# Substitutions in a nanobody directed at FRMD4A

A tyrosine on a β-strand of human FERM domain-containing protein 4A (FRMD4A) lay at the center of the site, with several side chains of a nanobody (VHH) gathered around it. All structures were computed, and every effect on binding is a prediction drawn from them rather than a measurement.

Target sequence: RRCQVHLLDDRKLELLVQPKLLAKELLDLVASHFNLKEKEYFGIAFTDETGHLNWLQLDRRVLEHDFPKKSGPVVLYFCVRFYIESISYLKDNATIELFFLNAKSCIYKELIDVDSEVVFELASYILQEAKGDFSSNEVVRSDLKKLPALPTQALKEHPSLAYCEDRVIEHYKKLNGQTRGQAIVNYMSIVESLPTYGVHYYAVKDKQGIPWWLGLSYKGIFQYDYHDKVKPRKIFQWRQLENLYFREKKFSVEVHDPRRASVTRRTFGHSGIAVHTWYACPALIKSIWAMAISQHQFYLDRK

Starting nanobody: DVQLVESGGGLVQPGGSLRLSCAASGFTFSLYIVGWFRQAPGKEREFIGAISGSGGSTYYAVSEKGRFTISRDNSKNTLYLQMNSLRPEDTAVYYCAKSEYDWIYKIGARTLHRDVWGQGTLVTVSS

Co-folded model of the target and the binder:
């Protein structure tokens, strides 16, 4: 079957996937393209027929996944699956560069909530990394047209493109002498501090049909108001969780809450155990289930 | 009507073995997680273990220490607990329970979500 793997550096890998090829072998092939040793942070994703993002399971054959039933090549994406606190924990420059490319993509695609002035500062590091020191306003304006540095929403919030470019130039002039590596580190330091960075979000509903965001990361499971992906309403750290459950359209977490333990212990013991449940279509629930398990396993591997 | 009925309890000497059964009715047994709990006199109800709807995965409380085996026969709608090397501290009322889920991923595993209990069967381990 023909497959097209979108790489983080704007290139595409075209290949004919044989029925026996494991997802792990495909990941190894893509990793070798980048001389990537620290493969544990990365995965290969696809969008299913219902529009939801899914990840290839490394122990399964690529062609056994439920791809959209349409003509043309299977479209796959190589990207970061497991986020960490800081790139300072990464051992290899190849890994750091891929995290940087991934972060730039997330910012440009508006997947991370970020204020316009922060976008302008981030764009200055993109310029420093790609082009070196500031030389002239006209060179910068030309370079910003070529680089995916300014997401559309940031441009729309201001009276002109020229205003946005001037803000970027002001930040860029301060970076004179920064190496490519220093620019990457400074870029990532800002992005890693953003509340929506490193969280996999899923649109779910409660039993009453009220919509929520469910966020999954190495830190745990988070519930957000549907209008606010930044500040979680409920936080379920992995150490608080007893079990995860799923059935068809529902996903549940079972938690130990010390405050409830003191109130309910008098009547039955095992007090302080509560269950929280969310609903979505079966395909999305399976995606949430798979991500939750993988994130918890990643958490355990780093402890 | 969802019902779980335990049987097989009784008096047994230390070091002995006992097999408990839980007969299930009123639901499609094979689609749900089921498990065992016990409650000793004056103590809180304690999780023993659980088994997936298909029977492919079993989960045991850490305190169980390998003496107990959970199994199910979906053709007979029956859950089993095989207890070996019994000790006086195993004296308790043993309960089966049903969850509303068919898949579980264990993180801490001190308990099991359940929506229906059986009435219990008494096991006494005594000389």
């Amino acid at each position: 079957r023909r497959c097209q793997v979108h790489l983080l550096d704007d290139r595409k890998l075209e290949l004919l996937v044989q029925p026996k090829l494991l997802a792990k072998e495909l990941l190894d092939l893509v990793a070798s393209h980048f001389n990537l040793k620290e493969k544990e942070y990365f995965g290969i994703a696809f969008t299913d027929e219902t529009g939801h993002l899914n990840w290839l399971q490394l122990d399964r054959r690529v062609l056994e996944h439920d791809f959209p039933k349409k003509s043309g090549p299977v479209v796959l994406y190589f990207c970061v699956r497991f986020y960490i606190e800081s790139i300072s924990y990464l051992k290899d420059n190849a890994t750091i560069e891929l995290f940087f490319l991934n972060a730039k993509s997330c910012i440009y695609k508006e997947l991370i909530d970020v204020d316009s002035e922060v976008v302008f500062e981030l764009a200055s590091y993109i310029l420093q990394e790609a082009k070196g020191d500031f030389s002239s306003n006209e060179v910068v304006r030309s370079d910003l047209k070529k680089l995916p540095a300014l997401p559309t929403q940031a441009l729309k919030e201001h009276p002109s493109l020229a205003y946005c470019e001037d803000r970027v130039i002001e930040h860029y002039k301060k970076l004179n002498g920064q190496t490519r590596g220093q620019a990457i580190v400074n870029y990532m330091s800002i992005v890693e501090s953003l509340p929506t960075y490193g969280v996999h979000y899923y649109a779910v509903k409660d039993k009453q049909g009220i919509p929520w965001w469910l966020g999954l990361s190495y830190k745990g499971i988070f519930q957000y108001d549907y209008h606010d992906k930044v500040k979680p309403r409920k936080i379920f750290q992995w150490r608080q969780l007893e079990n995860l459950y799923f059935r068809e359209k529902k996903f549940s977490v079972e938690v130990h809450d010390p405050r409830r333990a003191s109130v309910t212990r008098r009547t039955f013991g095992h007090s302080g155990i509560a269950v929280h449940t969310w609903y979505a279509c079966p395909a999305l629930i399976k995606s949430i289930w798979a991500m939750a398990i993988s994130q918890h396993q990643f958490y355990l591997d780093r402890k | 009507d969802v019902q779980l009925v335990e049987s097989g309890g009784g008096l047994v000497q230390p070091g002995g073995s006992l097999r408990l059964s839980c007969a299930a009715s009123g639901f499609t047994f094979s689609l749900y997680i089921v498990g065992w709990f016990r409650q000793a006199p004056g103590k809180e109800r304690e999780f023993i273990g659980a088994i997936s709807g298909s029977g492919g995965s079993t989960y045991y409380a850490v305190s169980e220490k390998g003496r107990f085996t959970i199994s199910r026969d979906n053709s007979k709608n029956t859950l089993y607990l095989q207890m070996n090397s019994l000790r006086p501290e195993d004296t308790a009322v043993y309960y089966c329970a049903k969850s509303e889920y068919d898949w579980i991923y264990k993180i801490g595993a001190r308990t099991l979500h359940r929506d229906v209990w059986g009435q219990g069967t008494l096991v006494t381990v005594s000389s």

Numbering is sequential along each chain and follows no antibody scheme. The central tyrosine, Tyr245, belonged to the target strand running from Glu242 to Arg247, which paired with the binder's CDR3 loop through backbone hydrogen bonds. Side chains from that loop also reached the target's helical residues Trp238, Trp289, Ile293 and His296. Each variant was made from the best design so far and compared with it.

## Glutamate 100 to tyrosine

Glu100 in the binder's CDR3 lay against target Lys250 and formed a salt bridge with it. Here tyrosine lowered predicted binding, and the starting design was kept. The variant could not be placed reliably, but a neutral ring cannot preserve the charge pair, which may explain the loss.

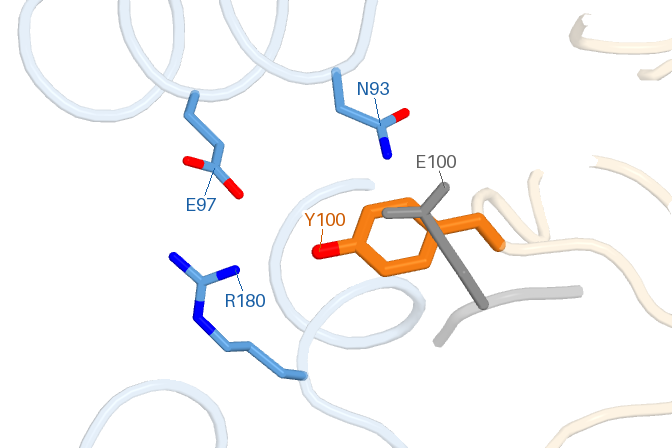
Glutamate 100 to tyrosine, with the previous binder overlaid on the new pose, the old side chain gray, the new one orange, and target Asn93, Glu97 and Arg180 blue. Throughout, dashed lines are the polar contacts of just the one model drawn; the description keeps to bonds found in a majority of the models.

## Tyrosine 105 to leucine and histidine 113 to lysine

Binder Tyr105 paired with the backbone of target Leu244, contacted Leu244, Trp289 and Ile293, and hydrogen-bonded to His296. Binder His113 rested on target Tyr245 and Val275, with its backbone bonded to Tyr245 and Glu254. With leucine and lysine in their places, the variant looked like a step backward in the prediction and was dropped. Its pose was uncertain. Both substitutions removed rings from the interface, and either could have been responsible.

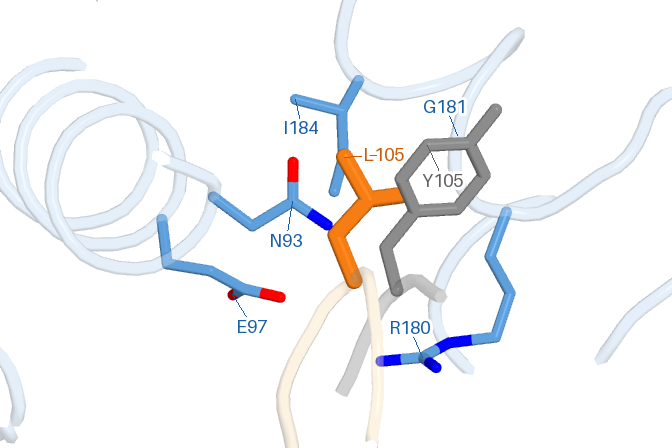
Tyrosine 105 to leucine, with the previous binder overlaid on the new pose near target Asn93, Glu97, Arg180 and Ile184.

## Leucine 31 to serine and histidine 113 to tyrosine

Leu31 in the binder's CDR1 had no stable target contact, while His113 lay on target Tyr245 and Val275. Introducing serine and tyrosine together seemed to help modeled binding, and this became the best design so far.

The Ser31 backbone hydrogen-bonded to target Arg247. Tyr113 kept the packing and the backbone bond to Tyr245, but not the bond to Glu254. Binder Ala109 also lost a backbone bond to target Glu242, and binder Thr111 its contact with Ile273. The new CDR1 bond or the larger ring may have outweighed these losses, but their effects were not separated.

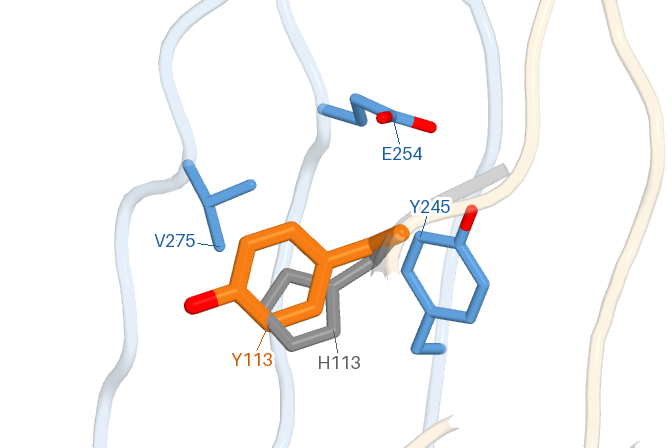
Histidine 113 to tyrosine, with target Tyr245, Glu254 and Val275.

## Serine 31 to leucine and aspartate 102 to histidine

Both binder residues engaged target Arg247, Ser31 through its backbone and Asp102 through packing and a salt bridge. Predicted binding deteriorated sharply after the paired substitution, which was discarded. No dependable pose emerged. Losing the negative charge beside the arginine was a plausible cause, although the return of Leu31 may have contributed.

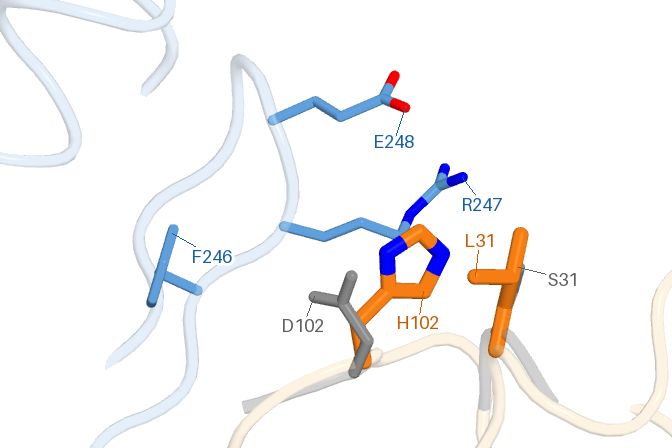
Aspartate 102 to histidine and serine 31 to leucine, with target Phe246, Arg247 and Glu248.

## Glycine 108 to alanine

Binder Gly108 paired backbone to backbone with target Glu242. Here alanine greatly lowered computed binding, so glycine stayed. The new contacts could not be assigned. Glycine adopts backbone angles that are costly for other residues, and even a methyl group may have disturbed this part of the loop.

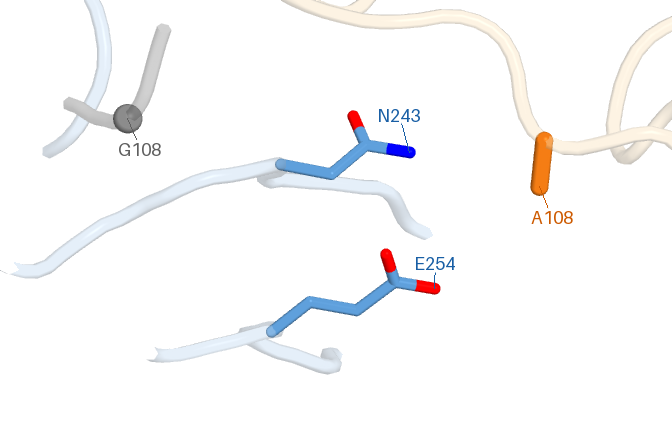
Glycine 108 to alanine, with the previous binder overlaid on the new pose near target Asn243 and Glu254.

## Alanine 109 to phenylalanine

Binder Ala109 only grazed target Glu242. The phenylalanine variant looked like a large step backward in predicted binding and was set aside. Its placement was unreliable, though a bulky ring may have been hard to accommodate where the loop approached the target strand.

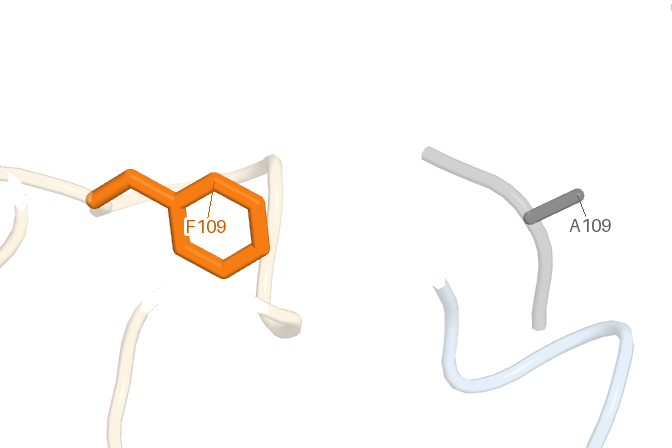
Alanine 109 to phenylalanine, with the previous binder overlaid on the new pose.

## Alanine 109 to glycine

The same binder alanine, in marginal contact with target Glu242, was next replaced by glycine. This seemed to help predicted binding, and the variant became the best design so far.

Gly109 hydrogen-bonded through its backbone to Glu242, including a link between the main chains. Binder Gly108 gained a backbone bond to target Leu241, and binder Tyr59 a hydrogen bond to target Asn243. Removing the side chain probably let the loop settle against the strand, consistent with the poor result for phenylalanine.

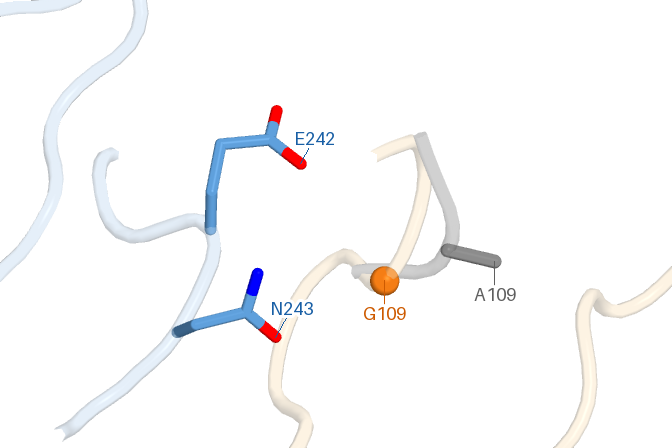
Alanine 109 to glycine, with target Glu242 and Asn243.

## Glycine 108 to leucine

Binder Gly108 now paired with the backbones of target Leu241 and Glu242. Modeled binding deteriorated markedly with leucine, and glycine was retained. No trustworthy pose was obtained. Since small alanine had also fared badly, the position probably needed glycine's backbone freedom or had no room for a side chain.

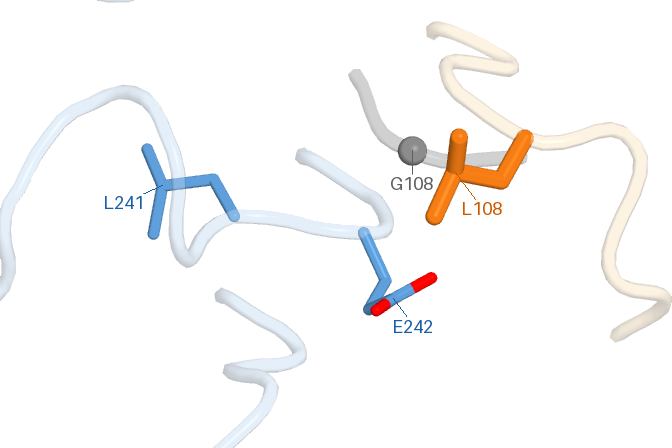
Glycine 108 to leucine, with target Leu241 and Glu242.

## Tyrosine 113 to phenylalanine

Binder Tyr113 lay against target Tyr245 and Val275, with a backbone hydrogen bond to Tyr245. Here phenylalanine lowered predicted binding steeply and was not adopted. The pose was unresolved, and the earlier contacts did not explain the loss: only the hydroxyl was removed, and it had no identified hydrogen-bond partner on the target.

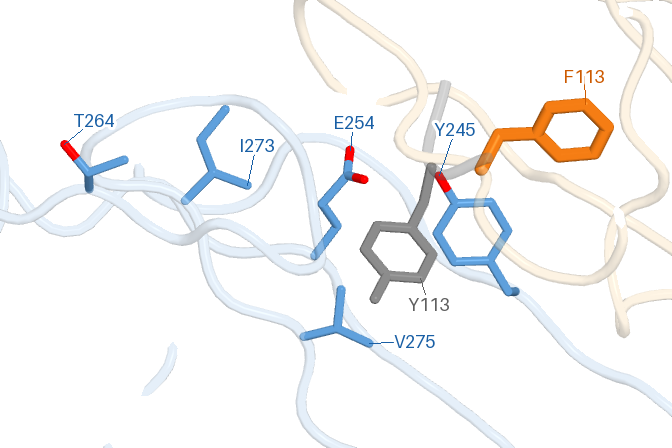
Tyrosine 113 to phenylalanine, with target Tyr245, Glu254, Ile273 and Val275.

## Tyrosine 113 to aspartate

Aspartate replaced the same binder ring on target Tyr245 and Val275. This variant looked like a major step backward in the computation, and tyrosine remained. No reliable contacts emerged. A short carboxylate would probably cover this largely nonpolar patch poorly, and nearby target Glu254 might repel it.

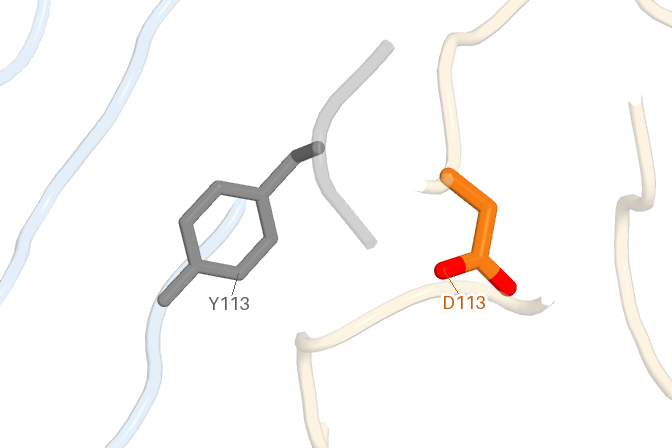
Tyrosine 113 to aspartate, with the previous binder overlaid on the new pose.

## Isoleucine 107 to valine

Binder Ile107 sat among target Trp238, Leu241, Leu244 and His296, with its backbone paired to Glu242. Shortening it to valine seemed to hurt predicted binding severely, so isoleucine was kept. Although the pose was uncertain, the result suggested a closely fitted hydrophobic pocket that valine, one carbon smaller, underfilled.

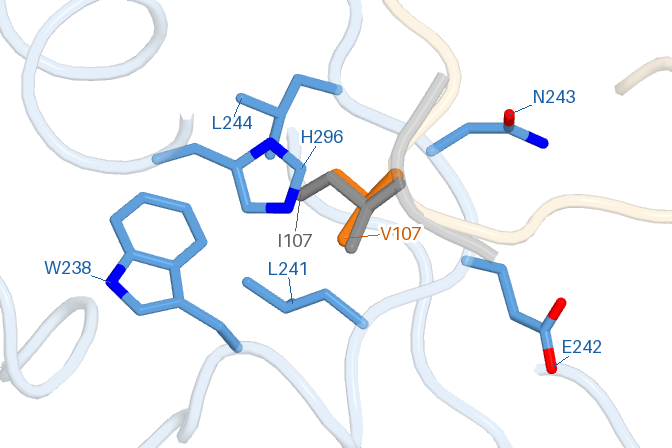
Isoleucine 107 to valine, with target Trp238, Leu241, Leu244 and His296.

## Threonine 111 to lysine

In the best design so far, Thr111 touched target Ile273 and bonded through its backbone to target Asn243. Expected binding deteriorated greatly with lysine, which was not carried forward. The variant had no well-defined placement. A long, charged chain may have been unable to fit where compact threonine met a nonpolar neighbor.

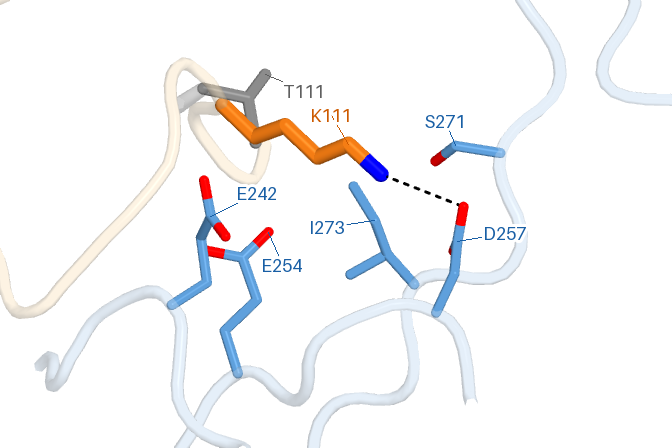
Threonine 111 to lysine, with target Glu242, Glu254, Asp257 and Ile273.

## Tryptophan 103 to tyrosine and arginine 114 to methionine

Binder Trp103 contacted target Phe246 and Trp289 and paired with the Phe246 backbone, whereas binder Arg114 had no persistent contact. Here tyrosine and methionine together raised predicted binding, giving a new best design so far.

Tyr103 preserved the tryptophan's contacts, and Met114 brushed target His270. Binder framework residue Arg45 gained contact with target Gly269, while the bond from binder Tyr59 to Asn243 disappeared. A smaller ring or the removal of a positive charge may have helped, but the contacts gave no clear explanation, and neither substitution was tested alone.

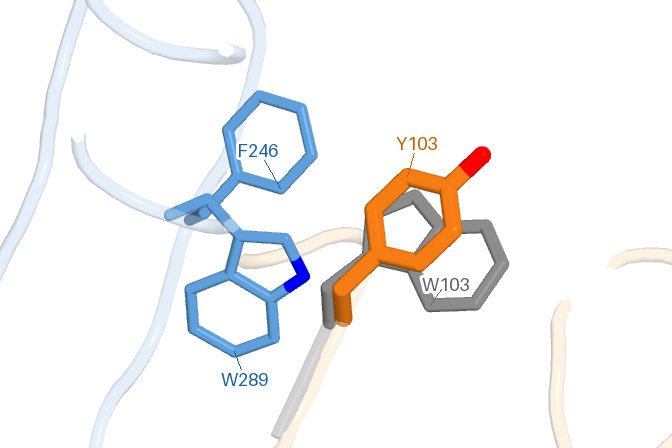
Tryptophan 103 to tyrosine, with target Phe246 and Trp289.

## Isoleucine 107 to phenylalanine

Binder Ile107 still occupied the pocket formed by target Trp238, Leu241, Leu244 and His296. The phenylalanine variant looked like a step backward in modeled binding and was dropped.

The ring kept those contacts and also pressed against target Glu242 and Asn243. However, binder Gly108 lost its backbone bond to Glu242, and binder Ile104 and Arg45 lost contact with target Asn243 and Gly269, respectively. The extra bulk probably displaced the loop. Together with the valine result, this suggested a narrow size preference.

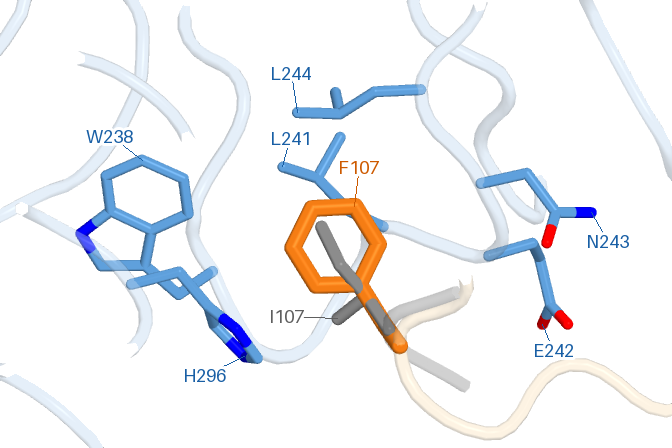
Isoleucine 107 to phenylalanine, with target Trp238, Leu241, Glu242, Asn243, Leu244 and His296.

## Tyrosine 113 to leucine

Binder Tyr113 by now touched target His270 as well as Tyr245 and Val275. Leucine seemed to hurt predicted binding, and tyrosine was retained.

Leu113 kept these neighbors, reached target Glu254 and added a backbone bond to His270. Binder Glu44 and Thr111 gained contacts with target Ser271 and His270, respectively. Meanwhile, binder Ser31 lost its bond to Arg247, and Gly109 lost a bond to Glu242. The nanobody may have shifted toward the target's loop at the expense of the strand. Because phenylalanine had also fared poorly, aromaticity alone could not explain the preference for tyrosine.

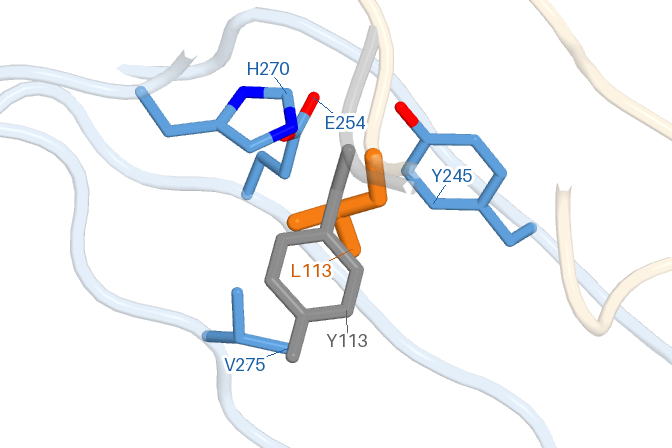
Tyrosine 113 to leucine, with target Tyr245, Glu254, His270 and Val275.

## The design and the site

The best design overall combined leucine 31 to serine, tryptophan 103 to tyrosine, alanine 109 to glycine, histidine 113 to tyrosine and arginine 114 to methionine. Its predicted binding was far better than that of the start, and its interface was modeled with moderate confidence.

Final nanobody: DVQLVESGGGLVQPGGSLRLSCAASGFTFSSYIVGWFRQAPGKEREFIGAISGSGGSTYYAVSEKGRFTISRDNSKNTLYLQMNSLRPEDTAVYYCAKSEYDYIYKIGGRTLYMDVWGQGTLVTVSS

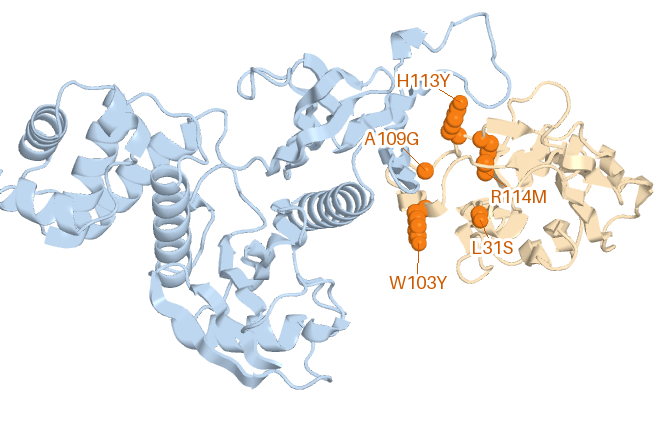
The whole final complex, with the target pale blue, the binder pale orange and the side chains that differ from the start as orange spheres.

The predictions favored a CDR3 that followed the target's Glu242 to Arg247 strand closely, with glycine at binder positions 108 and 109. They favored isoleucine at 107 for the pocket by target Trp238, compact threonine at 111, and tyrosine at 113 against target Tyr245 and Val275. Binder Tyr101 and Ile104 also flanked Tyr245, while aromatic rings at binder positions 103 and 105 met target Trp289. Acidic residues at binder positions 100 and 102 complemented target Lys250 and Arg247, although the evidence for 102, 103 and 105, like that for 31 and 114, came only from paired substitutions.

The changes to avoid, on these predictions, were adding side chains at binder positions 108 or 109, shrinking or enlarging Ile107, placing lysine at 111, giving up the salt bridges, and replacing Tyr113, even with phenylalanine.